# Reading a Dirigent Protein Surface Through a Small Helical Binder

The surface covered by our binder was a broad, mostly greasy patch on a dirigent protein from Lamiales. Strand residues Phe52, Leu77, Phe103 and Phe105 formed its core, with Asp50 as a charged spot nearby. Around them lay Pro61 and Phe64, the loop from Ser71 to Leu74, and a far edge of Met140 and Met169.

Target, the dirigent protein: MAKQHIFLIVLFSLATMAAKSNGATPIKEFLQNIDQVKSKVTELQLYVQDIFTSPTPSNLPVAFANSTSASPTLFGLVAVLDDPIRVEPKPDAMIVGQAQGFFAFSSLEDTSFHMTFDLVFTRGRYNGSTLNVMGHNAYMQPRRELSIVGGTGAFRLARGIIGVSTVSMNATTGDAFFQYNITILHY

The binder was a 65-residue minibinder with three helices. Helix 1 crossed the patch, while helices 2 and 3 touched its rim near Pro72, Thr111 and Met140.

Starting binder: SRRFSPKEREELRKRLRELRDVAAFLINPGGKKPDPKIRKRMKRLLKRAGGKNPKLVKRIKKALK

This is the structural model for those sequences.
């Protein structure tokens, strides 16, 4: 007798749960519906802060070669990073995530390093999602481009492009802001 | 790690900072002369580059004029 009312309430609750974002959906369900979900392009303009000030610098050298200290390109240096992602290029602007990973100085002659890192969103619309980034960073050029090779959460199966440019540098502290023009193709 | 003393880590962090400060200036010199601190870092980098990195040496020498 009361089971029909309970049954309808359960079916309604299941229908509302199925309206979750694609990033939170179980993988099987996400894949079953992917050909019905229109692909989309998301554009973000965010700012990554590189911090050298003690006591908590945002990057840390973790490996080097005996010849690294004599190399003008720091060839052989590997460092990890954990840089705040801010909505504005200001030290007090809202943080929406962290850029986390490592970079390696892998060129004998050129001023470049290879980066492999994640954009980890910790606030706002994309909280809990990640983008996976790889690229050649020619850090003495005014503009550099990195590739988005994947993602998680809202950014499952993402591909894309990040245009990187230097916004500001504090010569005293060595702190810098980099503008990330992020173009994401995802579902 | 046994391969990475605290002194070595700090020295390499200083070198990384110097390289990034020089890079930021060289990206957009805009006809401006480097301030004394950046000039000192450029001279250190120039000395280390020597004959090894001719493109880098040329770019730094131009900025120091």
């Amino acid at each position: 007798m009361a089971k029909q009312h309970i049954f309808l309430i359960v079916l309604f609750s299941l229908a509302t749960m199925a309206a979750k974002s694609n990033g939170a959906t179980p993988i099987k369900e996400f894949l079953q519906n992917i050909d019905q979900v229109k692909s989309k392009v998301t554009e973000l303009q965010l700012y990554v802060q590189d911090i050298f000030t003690s006591p908590t610098p945002s990057n840390l050298p973790v490996a080097f070669a005996n010849s690294t200290s004599a190399s003008p390109t720091l060839f052989g240096l590997v460092a990890v990073l954990d840089d705040p992602i801010r909505v504005e290029p200001k030290p007090d602007a809202m943080i929406v995530g962290q850029a986390q990973g490592f970079f390696a100085f892998s060129s004998l002659e050129d001023t470049s390093f290879h980066m492999t890192f994640d954009l980890v969103f910790t606030r706002g619309r994309y909280n809990g999602s990640t983008l996976n980034v790889m690229g050649h960073n020619a850090y003495m050029q005014p503009r550099r481009e990195l590739s988005i090779v994947g993602g998680t959460g809202a950014f499952r199966l993402a591909r894309g492009i990040i245009g990187v440019s230097t916004v500001s540098m504090n010569a005293t502290t060595g702190d810098a802001f980099f503008q990330y023009n992020i173009t994401i193709l995802h579902y | 790690s046994r391969r990475f003393s605290p002194k070595e880590r700090e020295e390499l962090r200083k070198r990384l900072r110097e390289l990034r400060d020089v890079a930021a200036f060289l990206i957009n010199p805009g006809g401006k002369k480097p301030d004394p601190k950046i000039r000192k870092r450029m001279k250190r980098l120039l000395k280390r580059a020597g004959g090894k990195n001719p493109k880098l040496v040329k770019r730094i020498k131009k900025a120091l004029k």

Nothing was measured in a laboratory: a structure prediction model supplied the structures, and its interface score decided whether each change helped or hurt. Each variant was compared with the current lead, which at first was the starting binder.

## 1. R15F/A24G/L56G

This variant was predicted to bind much worse, and the lead stayed. In the lead, Arg15 on helix 1 hydrogen-bonded to the backbone of target Ser69 and Ser71 and packed on Leu74. Ala24 sat on Met169, and Leu56 on helix 3 covered Thr111 and Met140. The model found no reliable placement for the new residues. Glycine offers no side chain to pack, which may have contributed, but the three effects cannot be separated.

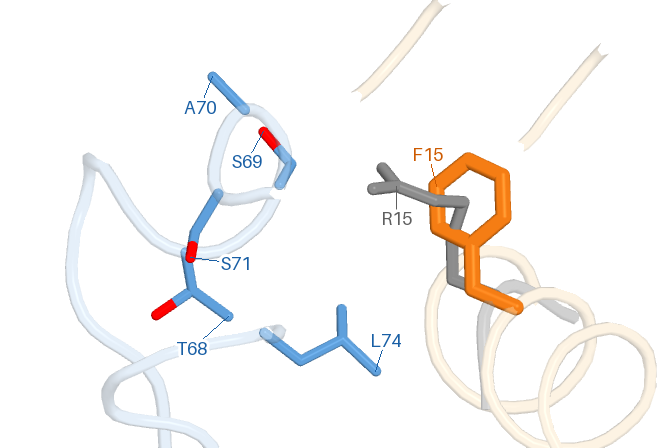
R15F in close-up, with the old side chain gray, the new one orange, and target residues Thr68, Ser69, Ala70, Ser71 and Leu74 blue. Dashes in these pictures mark polar contacts in a single prediction; the text counts only contacts that most of the models share.

## 2. R15F/L16M

By the score, this variant was inferior to the current lead, which was kept. Phe15 packed on Pro72 and Leu74 but lost arginine's hydrogen bonds to Ser69 and Ser71. One position along helix 1, Leu16 had touched Phe52, Leu74, Phe103 and Phe105; Met16 kept the last two and added Leu77, while neighboring Leu12 let go of Leu77. The lost polar contacts may have outweighed the new greasy ones.

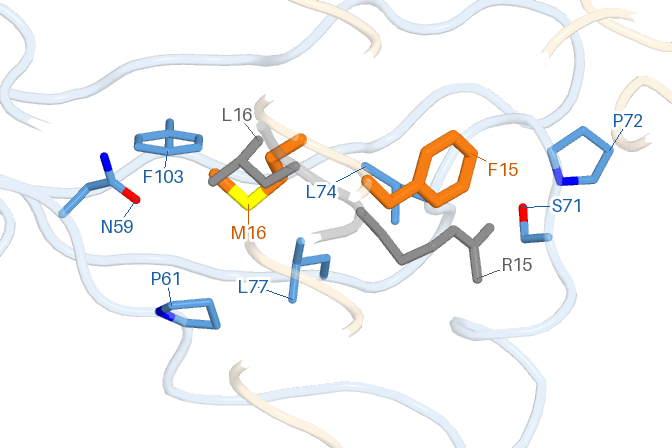
L16M and R15F beside target residues Asn59, Pro61, Ser71, Pro72, Leu74, Leu77 and Phe103.

## 3. R3H/A24K

Predicted binding was weaker, so the lead did not change. Arg3, in the loop before helix 1, had only grazed Phe64, and His3 made no steady contact. Lys24 still packed on Met169, as Ala24 had. A charged side chain is probably a poorer partner than alanine for greasy methionine, though the contacts alone do not settle the matter.

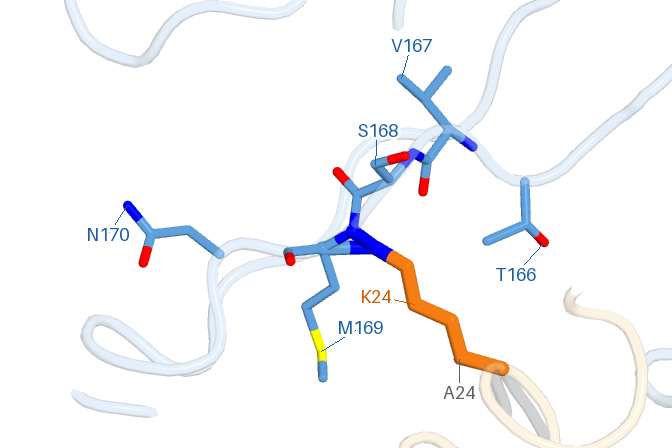
A24K near target residues Thr166, Val167, Ser168, Met169 and Asn170.

## 4. L12K/L19M/L56P

This variant was expected to reduce affinity strongly, and the lead held. Leu12 had packed on Phe64 and Leu77, Leu19 on Leu74 and Tyr139, and Leu56 on Thr111 and Met140. None of the replacements was placed with confidence. A likely problem was lysine's charge among greasy neighbors at position 12, but the proline at 56 could have done as much harm.

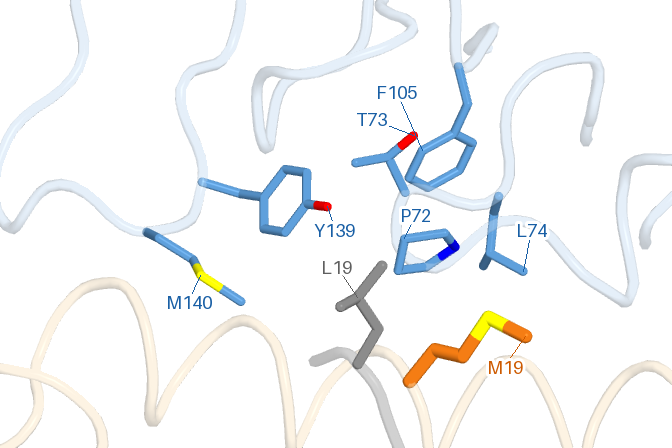
L19M, with the variant laid onto the earlier design's pose, near target residues Pro72, Thr73, Leu74, Phe105, Tyr139 and Met140.

## 5. L26A/R41F/A49Q

Here the score was far lower, and the current lead remained in place. Leu26 on helix 1 had packed on Met140, and Ala49 on helix 2 had rested against Pro72. Arg41, also on helix 2, had made only slight contact with Ala171. No trustworthy new contacts could be read. Trimming Leu26 to alanine left less greasy surface for Met140, one possible cause among three.

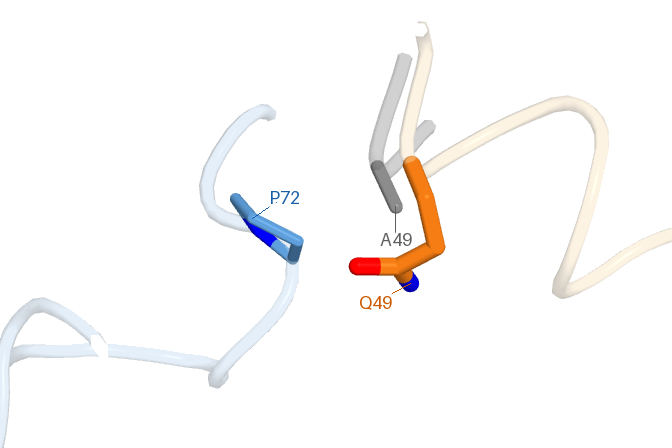
A49Q next to target residue Pro72.

## 6. E8Q/L19P

The variant was much inferior by the score and was not carried forward. Glu8, near the start of helix 1, had packed on Phe64, while Leu19, mid-helix, had covered Leu74 and Tyr139. Neither new residue had a dependable pose. Proline commonly disrupts the middle of a helix, so P19 may have disturbed the very element that crosses the patch.

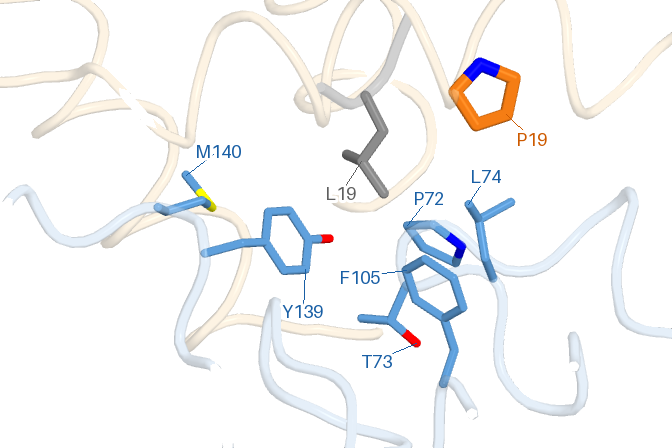
L19P near target residues Pro72, Thr73, Leu74, Phe105, Tyr139 and Met140.

## 7. E8A/L56E

Predicted binding was reduced, leaving the lead unchanged. Glu8 had touched Phe64, and Leu56 had packed on Thr111 and Met140; the model could not place either replacement reliably. Glutamate put a negative charge where a greasy side chain had met methionine, a plausible reason for the drop. The part played by Ala8 remained unknown.

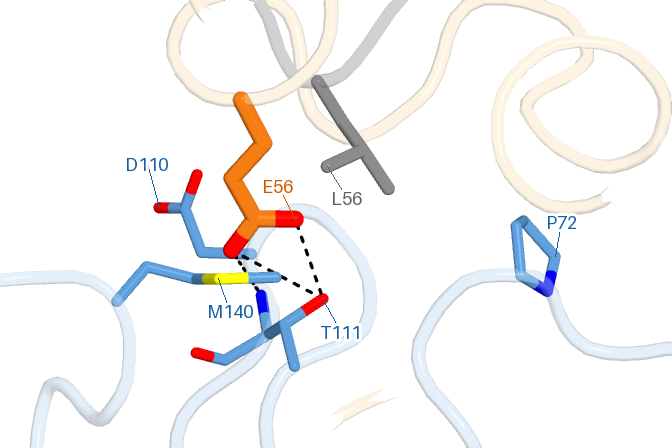
L56E near target residues Pro72, Asp110, Thr111 and Met140.

## 8. F4K/R59M

This variant was predicted to bind worse, and the lead stayed. Phe4, in the loop before helix 1, had packed on Pro61, Val62 and Phe64. Lys4 kept only Phe64 and hydrogen-bonded to the backbone of Val62. On helix 3, Met59 still packed on Met140 but lost arginine's hydrogen bond to its backbone. Elsewhere, Leu12 gained Thr68 and Arg9 lost Leu60. Losing aromatic surface at position 4 probably hurt, with the change at 59 a second candidate.

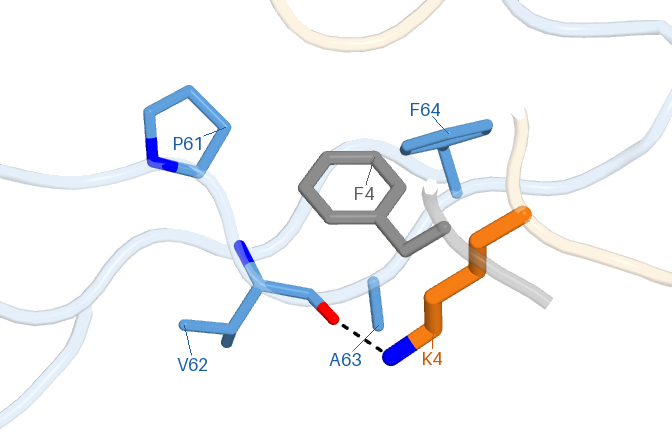
F4K beside target residues Pro61, Val62, Ala63 and Phe64.

## 9. R17K/L45Y/R59L

The predicted loss was large, and the current lead survived. Arg17 on helix 1 had packed on Phe52 and hydrogen-bonded to the backbone of Thr172. Leu45 on helix 2 had touched Pro72, and Arg59 had both packed on and hydrogen-bonded to Met140. The replacements had no clear pose. Leucine cannot make arginine's side-chain hydrogen bond, which may explain part of the fall.

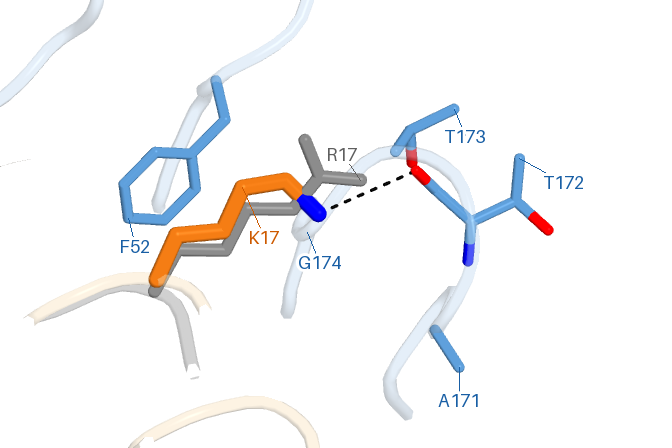
R17K near target residues Phe52, Ala171, Thr172, Thr173 and Gly174.

## 10. K52Y/K55R

By the score this variant was worse, so the lead was retained. Lys52, in the loop before helix 3, had only skimmed Glu109, whereas Tyr52 packed on Pro72 and Leu108. Lys55 had made no steady contact, and Arg55 just brushed Gln141. On paper the interface had grown, so the contacts do not explain the result.

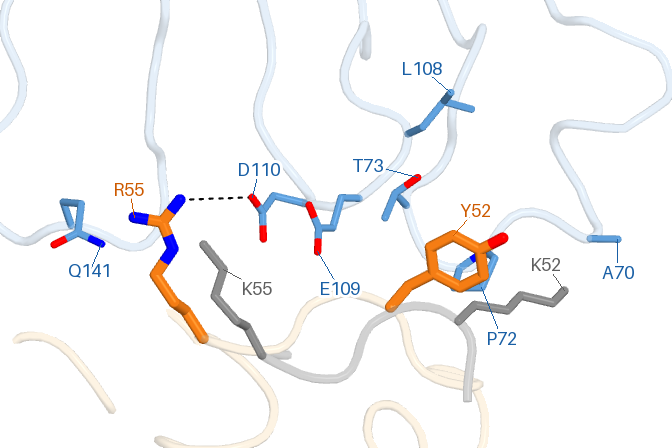
K52Y and K55R near target residues Ala70, Pro72, Thr73, Leu108, Glu109, Asp110 and Gln141.

## 11. R15Q/I27W/R59H

Predicted binding was again weaker, and the lead was kept. Gln15 held its hydrogen bond to Ser69 and its packing on Leu74, but lost the bond to Ser71. Trp27, toward the end of helix 1, kept Ile27's contacts with Met140, Gln141 and Pro142 and added a hydrogen bond to the Met140 backbone. His59 touched nothing steadily, and Leu56 lost Met140. The weakened helix 3 contacts may have cost more than tryptophan gave.

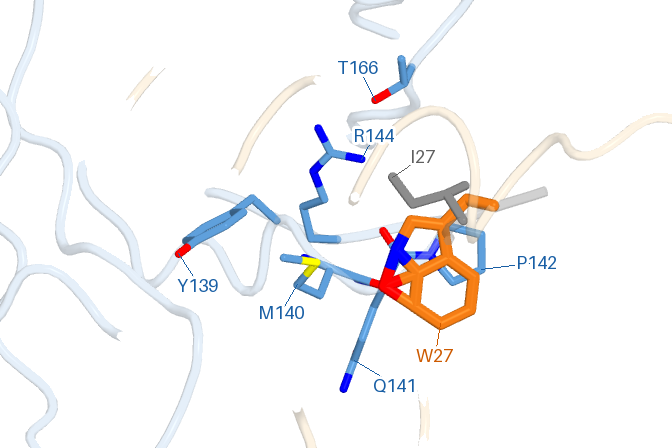
I27W near target residues Tyr139, Met140, Gln141, Pro142, Arg144 and Thr166.

## 12. E8T/R13H/L16M

This variant was predicted to bind much better and became the current lead. Thr8 still packed on Phe64. His13 kept arginine's packing on Phe52, Pro57 and Pro61 and added hydrogen bonds to the side chain and backbone of Asn59. Met16 gave up Leu74 but gained Pro61, Leu77 and Ala79. Leu12 also reached Thr68, and Arg20 reached Phe178. The polar match between histidine and asparagine may have helped, although no single substitution was isolated.

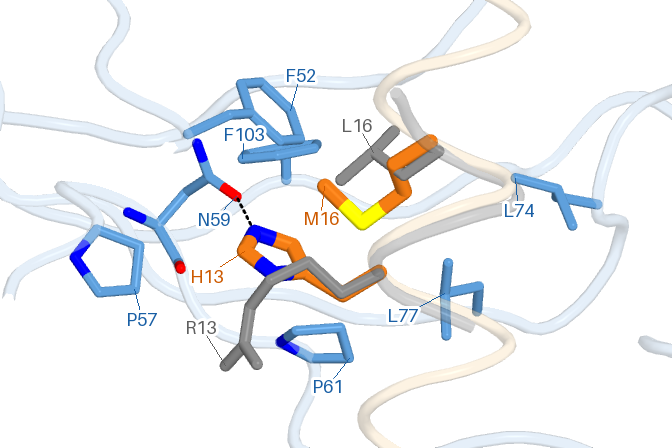
L16M and R13H near target residues Phe52, Pro57, Asn59, Pro61, Leu74, Leu77 and Phe103.

## 13. L12Y/D21V

Predicted binding was improved over the new lead, and this variant replaced it. Leu12 had packed on Phe64, Thr68 and Leu77. Tyr12 kept all three, added Pro61, Ser69 and Leu74, and hydrogen-bonded to the backbone of Ser69. Val21 stayed on Met169 and gained Ala171, while Arg20 added packing on Asp50. Tyrosine's combination of aromatic surface and a polar hydroxyl plausibly suited this mixed spot; valine may have contributed too.

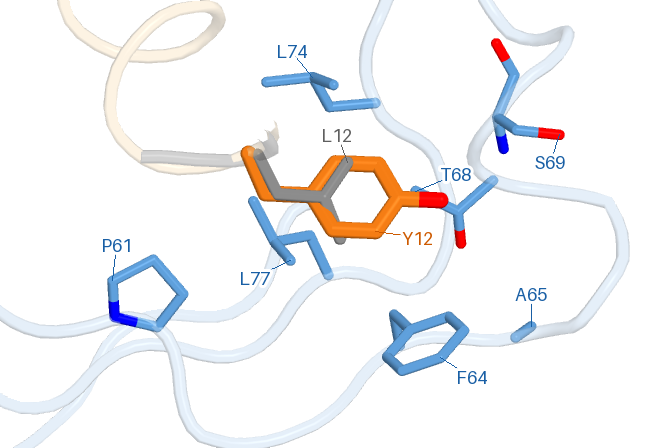
L12Y beside target residues Pro61, Phe64, Ala65, Thr68, Ser69, Leu74 and Leu77.

## 14. Y12L/R15Y

This variant was inferior to the current lead, which stayed. Leu12 lost Pro61, Leu74 and the hydrogen bond to Ser69. Tyr15 exchanged arginine's bonds to Ser69 and Ser71 for one to the Pro72 backbone, and packed on Pro72 and Leu74. Met16 regained Leu74 but dropped Pro61, Leu77 and Ala79; Lys52 and Asn53 picked up Pro72 and Thr73. Removing tyrosine's aromatic, polar side chain from position 12 probably contributed.

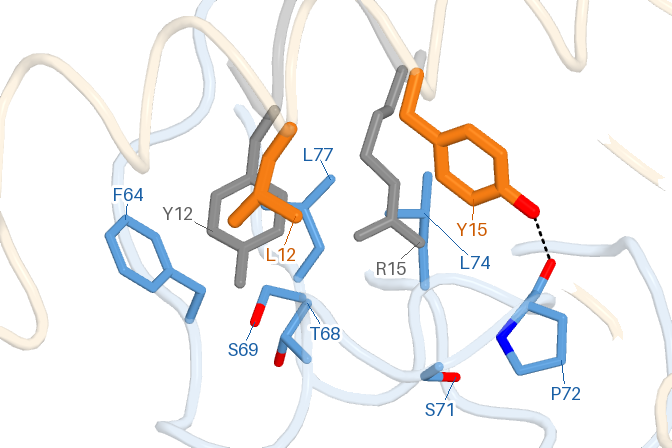
Y12L and R15Y near target residues Phe64, Thr68, Ser69, Ser71, Pro72, Leu74 and Leu77.

## 15. R3A/K52F

The score put this variant below the current lead, which was kept. Phe52 packed on Pro72, Thr73 and Thr111, where Lys52 had made no steady contact. Ala3 lost Arg3's faint touch on Phe64, though Arg2 reached Phe64 and Asn66. Meanwhile, Arg20 lost packing on Asp50 and Phe178 while gaining Phe113, and Ala49 left Pro72. Those losses may have offset the aromatic gain.

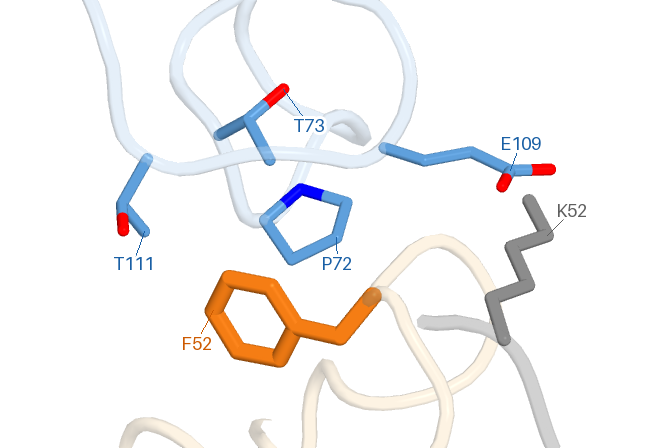
K52F, with the old binder laid onto the new pose, near target residues Pro72, Thr73, Glu109 and Thr111.

## What this target wants from a binder

The overall best was the variant from trial 13, which carried E8T/L12Y/R13H/L16M/D21V relative to the start and was predicted to bind much better than it.

Best binder: SRRFSPKTREEYHKRMRELRVVAAFLINPGGKKPDPKIRKRMKRLLKRAGGKNPKLVKRIKKALK

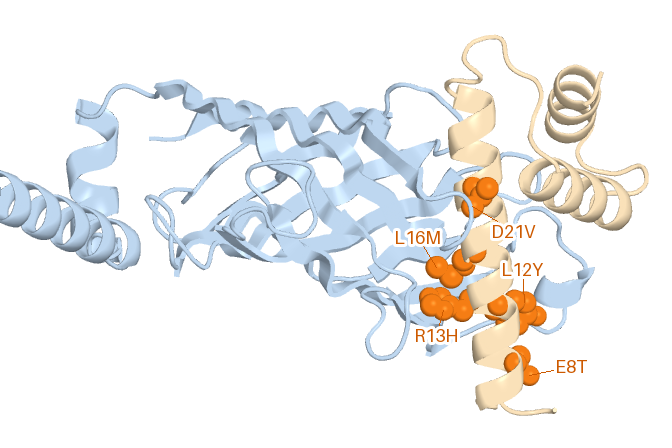
The whole final complex, with the target pale blue, the binder pale orange, and the side chains that differ from the start shown as orange spheres.

The predictions favor a helix 1 that is greasy toward the patch and polar where the target's backbone is exposed. Position 12 appeared to want tyrosine: the score rose when it arrived and fell when it left, though other substitutions came along both times. Histidine at 13 suited Asn59 and its proline neighbors. Methionine at 16 depended on its company, appearing in both a weaker and a much stronger variant. Threonine at 8 and valine at 21 belonged to improved combinations, so their own shares are unknown.

Elsewhere, the predictions favor keeping what was there: phenylalanine at 4 for Pro61 and Val62, arginine at 15 for Ser69 and Ser71, leucine at 19 and 56, alanine at 24, and arginine at 59 for Met140. Every replacement tried at these positions came in a weaker variant, always with other changes. Arg20, never altered, paired its charge with Asp50.

What to avoid, with the same caution, is charge at greasy positions such as 12 and 56, proline within helix 1, and the assumption that more contact means better binding. Aromatic residues at 52 added packing twice, and neither variant improved.